# Mutational analysis of a minibinder against a Pseudomonas DUF3077 protein

The target is a DUF3077 domain-containing protein from Pseudomonas.

Target sequence: MSKLKPLQSNLCQTPVFYYDADAPLTDLHECATQRCNAARDLMYSISCLGFSQIDDKDLRHFSTAAWLLLQDGCDVLAAIGWKMDHSAAH

Starting binder sequence: SEEEIEELIKELFEGDEDLKLLMQAIVRALKFLKQVSENNKSEAAQEIVKEFKQRLFNILDQVMSNKDGDEKAKELLKEVKEYFQ

Predicted structure:
């Protein structure tokens, strides 16, 4: 069976980016939280710069970067944390 | 309100720091989009805000799909989508 799972951030017909579903659980969690922290901190730093300096191009660049990080973090957490957390609750 | 949303996230994801972080990051990104929308009224900016708001809502839906039947999760999802609409 494939141990590589495609990320939803692959918006093309042939997925290129995968995560290793067989990686140690702690490594998967760390990589996911790193993406979520990066997105959170990016949005915070941008908001501190003032919104009058954000044109349409900058808006698209910042939003795209944040979305990639959050979607990837969510995918890895869903594959690991949600299933384990859900099972523990039942 | 924004404060109400933050409190709901803390309550719903108590004991799950990874999901709490994800939810907080999504809300911060939504807050950024809302603030840009208020400060840049161009059609191009509004279109970009709409596009990425929907993408973030899709992530929210994915997170909340594991909470089917949880009334607090339904409330949080509704509050976020209404506040950032």
């Amino acid at each position: 069976m494939s141990k590589l799972k495609p990320l939803q951030s692959n918006l093309c017909q042939t997925p290129v980016f995968y995560y290793d579903a067989d990686a140690p659980l702690t490594d998967l969690h760390e990589c996911a939280t790193q993406r979520c922290n990066a997105a959170r901190d990016l949005m915070y730093s941008i908001s501190c710069l003032g919104f009058s300096q954000i044109d349409d191009k900058d808006l698209r660049h910042f939003s795209t970067a944040a979305w990639l990080l959050l979607q990837d973090g969510c995918d890895v957490l869903a594959a690991i944390g949600w299933k384990m957390d859900h099972s523990a609750a039942h | 309100s924004e404060e109400e949303i933050e409190e709901l996230i803390k309550e719903l994801f108590e004991g799950d720091e990874d999901l709490k972080l994800l939810m907080q990051a999504i809300v911060r990104a939504l807050k950024f989009l809302k603030q840009v929308s208020e400060n840049n009224k161009s059609e191009a900016a509004q279109e970009i805000v709409k596009e990425f708001k929907q993408r973030l809502f899709n992530i929210l839906d994915q997170v909340m799909s594991n909470k089917d039947g949880d009334e607090k999760a339904k409330e949080l999802l509704k509050e976020v989508k209404e506040y950032f609409q």

Nothing here rests on binding measurements; every structure and effect is a prediction.

## Binder helix 2 and the start of helix 3

The first mutant changes binder leucine 22 to tyrosine and phenylalanine 32 to leucine. Leu22 touches target Cys36, Cys74 and Leu77, while Phe32 sits among target Met43, Ile46, Phe51, Ile54, Leu59 and Phe62. The mutant underperforms the starting design in silico. Tyr22 adds a hydrogen bond to the target Ala32 backbone, but Leu32 no longer reaches Ile54, Leu59 or Phe62, probably leaving that hydrophobic pocket underfilled.

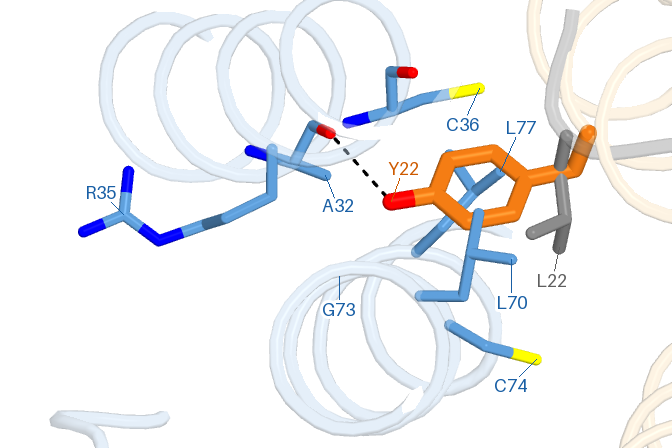
Leucine 22 to tyrosine near target Ala32, Cys36 and Cys74, with the old side chain gray, the new one orange and target residues blue. In every panel, a dashed line is a polar contact in that particular model; the text counts only contacts that most of the models share.

Aspartate 18 to glycine and alanine 44 to glycine remove binder side chains lying against target Leu77 and Asp56, respectively. Predicted affinity rises, and this mutant becomes the working design. Both glycines only graze the target. Removing a charge beside hydrophobic Leu77 may help, as may extra room near Asp56, but the two effects cannot be separated.

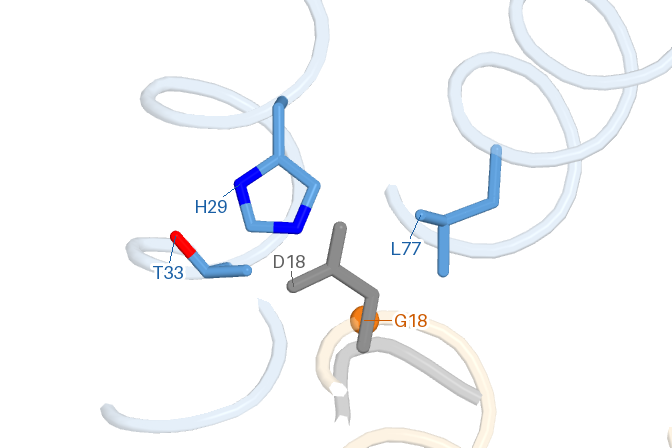
Aspartate 18 to glycine, with target His29, Thr33 and Leu77.

Binder Ala25 rests on target Arg40, and Ala29 on target Met43. With alanine 25 to proline and alanine 29 to isoleucine, predicted affinity falls. Both new residues gain contacts, including target Leu70, while binder Leu19 and Leu22 lose target Leu77. Proline may distort the helix, or the added bulk may shift it.

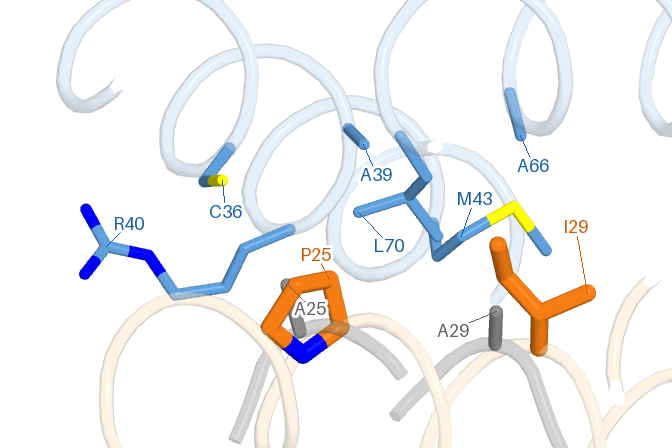
Alanine 25 to proline and alanine 29 to isoleucine, with target Arg40, Met43 and Leu70.

Leucine 22 to valine is paired with isoleucine 48 to tryptophan. In the working design, Leu22 meets target Cys36, Leu70, Cys74 and Leu77, and Ile48 meets target Asp56, Leu59 and Arg60. Predicted affinity falls sharply. Val22 loses Cys36 and Leu70, and Trp48 trades Asp56 for target Ser63. Valine may be too short for its site and tryptophan too bulky for the other.

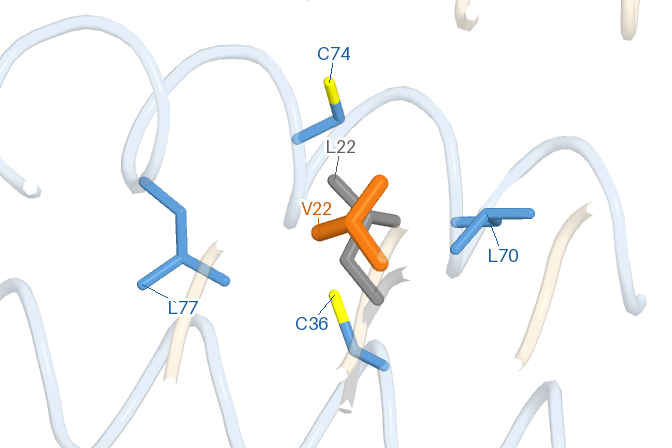
Leucine 22 to valine, with target Cys36, Leu70, Cys74 and Leu77.

The next mutant carries leucine 21 to phenylalanine and glutamine 35 to serine. Binder Leu21 lies along target Thr33, Cys36, Asn37 and Arg40, and Gln35 touches target Phe51. The pair underperforms in silico. Ser35 still reaches Phe51, but Phe21 loses Cys36 and Arg40, suggesting that a flat ring follows this surface less closely.

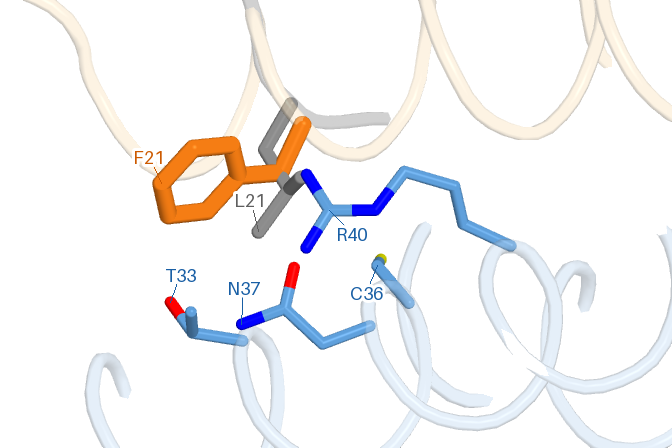
Leucine 21 to phenylalanine, with target Thr33, Cys36, Asn37 and Arg40.

Leucine 21 to isoleucine and leucine 22 to glutamine alter both binder leucines that touch target Cys36. Predicted affinity falls. Ile21 loses target Thr33, and Gln22 replaces a nonpolar contact with target Leu70 by a hydrogen bond to its backbone. That bond may not repay the cost of burying a polar amide.

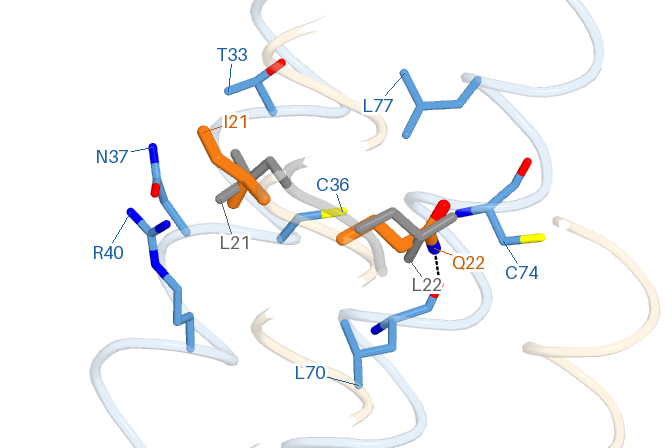
Leucine 22 to glutamine and leucine 21 to isoleucine, with target Thr33, Cys36 and Leu70.

Leucine 22 to phenylalanine, at the site between target Cys36 and Cys74, comes with isoleucine 48 to valine, beside target Asp56, Leu59 and Arg60. This mutant underperforms by a wide margin in silico. Phe22 keeps the partners of leucine, but binder Ala25 loses target Arg40, and Val48 loses Asp56. The ring may push the helices apart while valine leaves a gap.

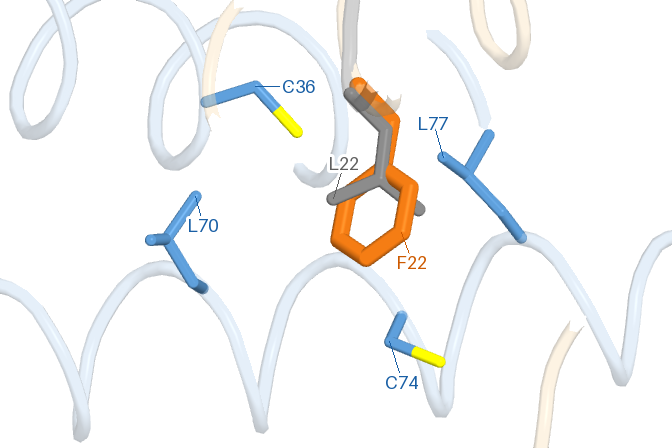
Leucine 22 to phenylalanine, with target Cys36, Leu70, Cys74 and Leu77.

## Binder helix 3 and the adjoining face of helix 2

Leucine 33 to methionine is combined with glutamate 51 to arginine. Binder Leu33 only brushes target Leu59 and Ser63, whereas Glu51 forms a salt bridge with target Arg60. Predicted affinity is essentially unchanged, and the working design stays. Met33 settles against Leu59, and Arg51 finds no lasting partner on the target. The salt bridge appears dispensable, unless new contacts offset its loss.

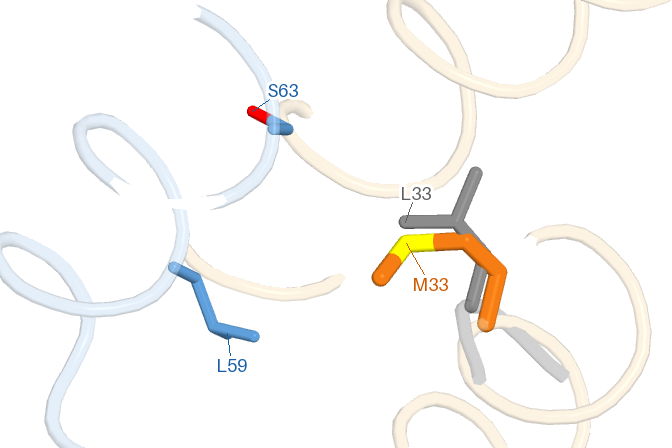
Leucine 33 to methionine, with target Leu59 and Ser63.

Binder Leu22 and Ile59 both touch target Leu70 and Cys74. Changing leucine 22 to methionine and isoleucine 59 to valine gives a mutant that underperforms in silico. Met22 keeps the old contacts and adds target Gly73, while Val59 loses Leu70. Thinner packing there, or the cost of ordering a flexible methionine, could be responsible.

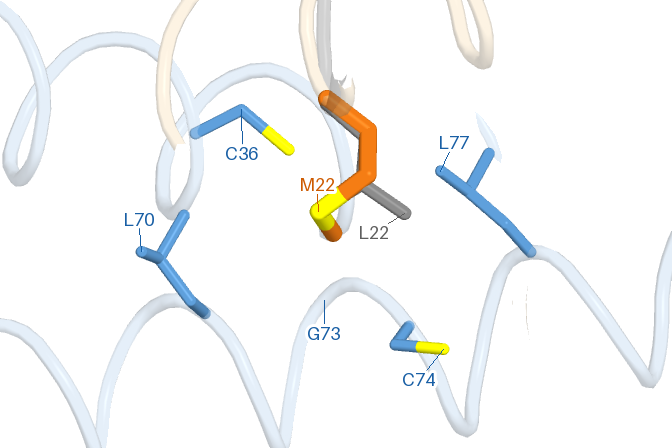
Leucine 22 to methionine, with target Cys36, Leu70, Gly73 and Cys74.

Glutamate 51 to tyrosine and arginine 55 to proline replace the binder residues that pair with target Arg60 and lie against target Trp67, respectively. Predicted affinity falls steeply. The salt bridge disappears, and although Pro55 still touches Trp67, binder Phe52 no longer does. Because the Arg51 mutant tolerates losing the bridge, disruption of helix 3 by proline is the likelier cause.

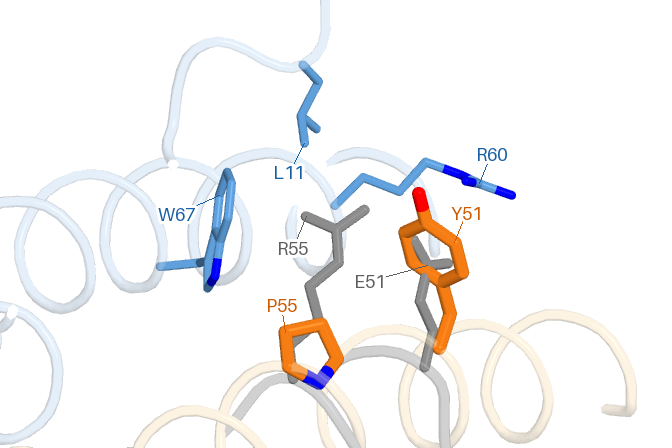
Arginine 55 to proline and glutamate 51 to tyrosine, with target Leu11, Arg60 and Trp67.

Another mutant combines arginine 28 to lysine with leucine 33 to isoleucine. Binder Arg28 extends across target Arg40, Met43 and Tyr44, and Leu33 lightly contacts target Leu59 and Ser63. The mutant roughly matches the working design in silico and is not carried forward. Lys28 loses only Tyr44, and Ile33 makes no consistent target contact. The long aliphatic stem of lysine probably substitutes for that of arginine.

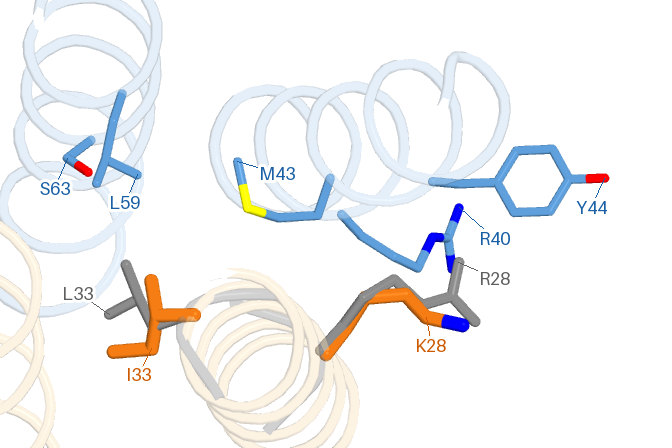
Arginine 28 to lysine and leucine 33 to isoleucine, with target Arg40, Met43, Tyr44 and Leu59.

Alanine 25 to arginine and glutamate 51 to glutamine change binder residues that contact target Arg40 and Arg60, respectively. The fall in predicted affinity is large. The binder cannot be placed reliably on the target, so its contacts are unknown. A plausible cause is a long, positive side chain forced against Arg40 in the space that alanine occupies.

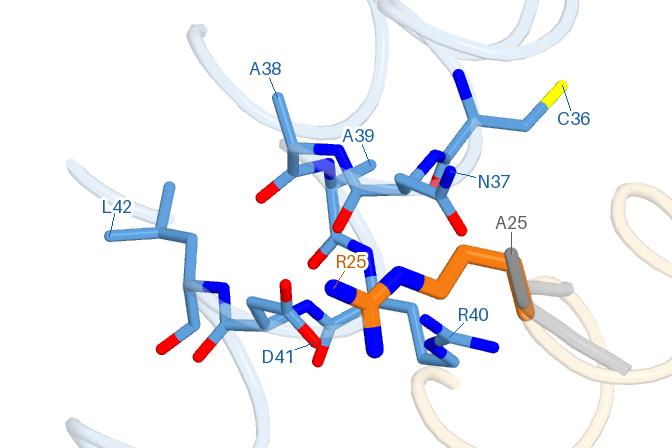
Alanine 25 to arginine, superimposed on the pose of the working design, with target Cys36, Ala39 and Arg40.

## The patch around target Phe51 and Leu59

Phenylalanine 32 to leucine is now paired with glycine 44 to leucine. Binder Phe32 contacts target Met43, Ile46, Phe51, Ile54 and Leu59, and Gly44 grazes target Asp56. The mutant underperforms in silico. Leu44 lies against Asp56, while Leu32 exchanges Ile54 and Leu59 for target Ser47 and Phe62. Both Leu32 mutants lose ground, which suggests a preference for the larger ring, though neither isolates the mutation.

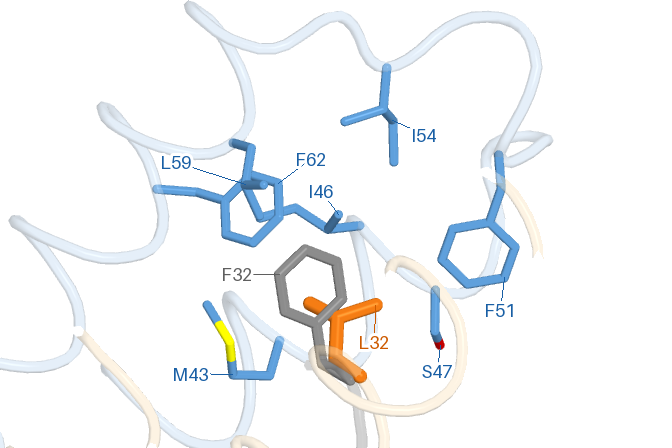
Phenylalanine 32 to leucine, with target Met43, Ile46, Phe51, Ile54 and Leu59.

Phenylalanine 32 to histidine, in the same pocket, accompanies phenylalanine 52 to tryptophan, where the original ring meets target Ser63, Thr64 and Trp67. In silico, this mutant underperforms severely. His32 keeps only target Met43 and Ile46, and Trp52 trades Thr64 for target Ala66. The smaller, polar imidazole probably suits the hydrophobic pocket poorly, although tryptophan may also contribute.

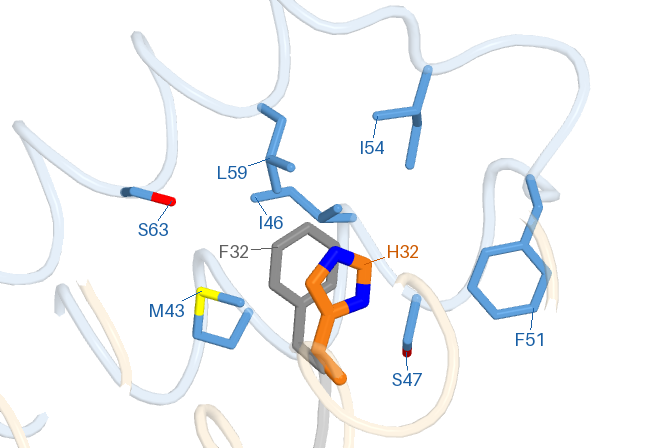
Phenylalanine 32 to histidine, with target Met43, Ile46, Phe51 and Leu59.

Binder Val36 touches target Phe51 and Leu59, while Asn66, in a binder loop, has no persistent target contact in the working design. With valine 36 to alanine and asparagine 66 to proline, predicted affinity rises, and the mutant becomes the working design. Ala36 keeps both partners, binder Asn40 regains a hydrogen bond to target Asp56, and binder Phe32 loses target Ile54. Alanine may allow a closer fit, or proline may stiffen the loop; the contacts do not settle which.

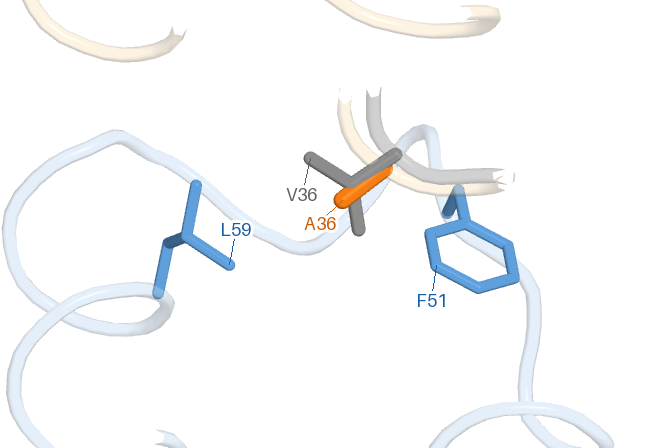
Valine 36 to alanine, with target Phe51 and Leu59.

Glutamine 24 to arginine and alanine 36 to serine are made on this background, where binder Gln24 skims target Arg40 and Ala36 meets target Phe51 and Leu59. Predicted affinity holds about level, and neither mutation is kept. Ser36 preserves both contacts, and Arg24 does not stably engage the target. A small side chain seems sufficient at position 36, even with a hydroxyl group.

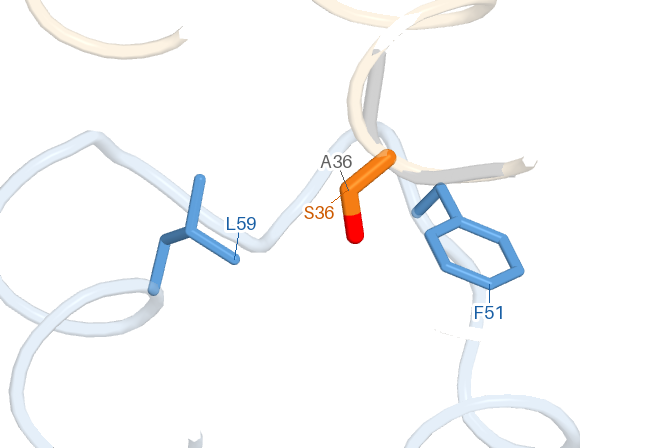
Alanine 36 to serine, with target Phe51 and Leu59.

## The whole interface

The best design carries aspartate 18 to glycine, valine 36 to alanine, alanine 44 to glycine and asparagine 66 to proline. It outperforms the starting design in silico, and its interface is predicted with confidence.

Final binder sequence: SEEEIEELIKELFEGDEGLKLLMQAIVRALKFLKQASENNKSEGAQEIVKEFKQRLFNILDQVMSPKDGDEKAKELLKEVKEYFQ

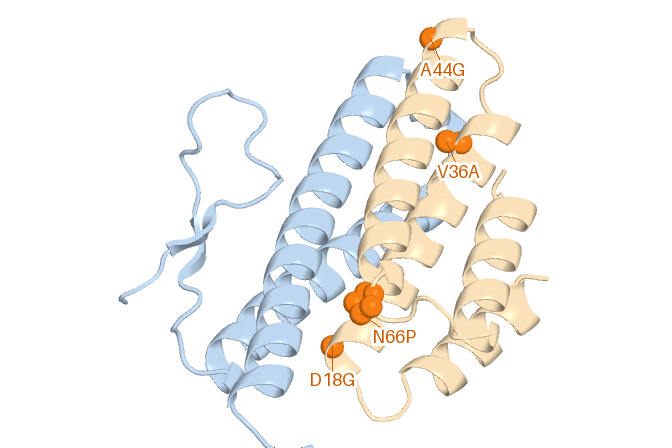
The final complex, with the target pale blue, the binder pale orange and side chains that differ from the start as orange spheres.

Since every mutant carries two mutations, preferences at single positions are inferences. On binder helix 2, the predictions favor leucine at 21 along target Thr33, Asn37 and Arg40, leucine at 22 between target Cys36 and Cys74, and phenylalanine at 32 in the pocket lined by target Met43, Ile46, Phe51 and Leu59. On helix 3, they favor retaining hydrophobic Ile48, Phe52 and Ile59 along the target helix from Asp56 to Cys74.

Around these anchors, the predictions favor small binder residues: alanine at 25 and 29, alanine or serine at 36, and glycine at 18 and 44. Positions 24 and 33 appear tolerant, lysine can serve at 28, and the Glu51 salt bridge seems optional. Proline is accepted in the loop at 66. The predictions disfavor proline within the contacting helices, a large positive residue facing target Arg40, and anchors made more polar, shorter or bulkier.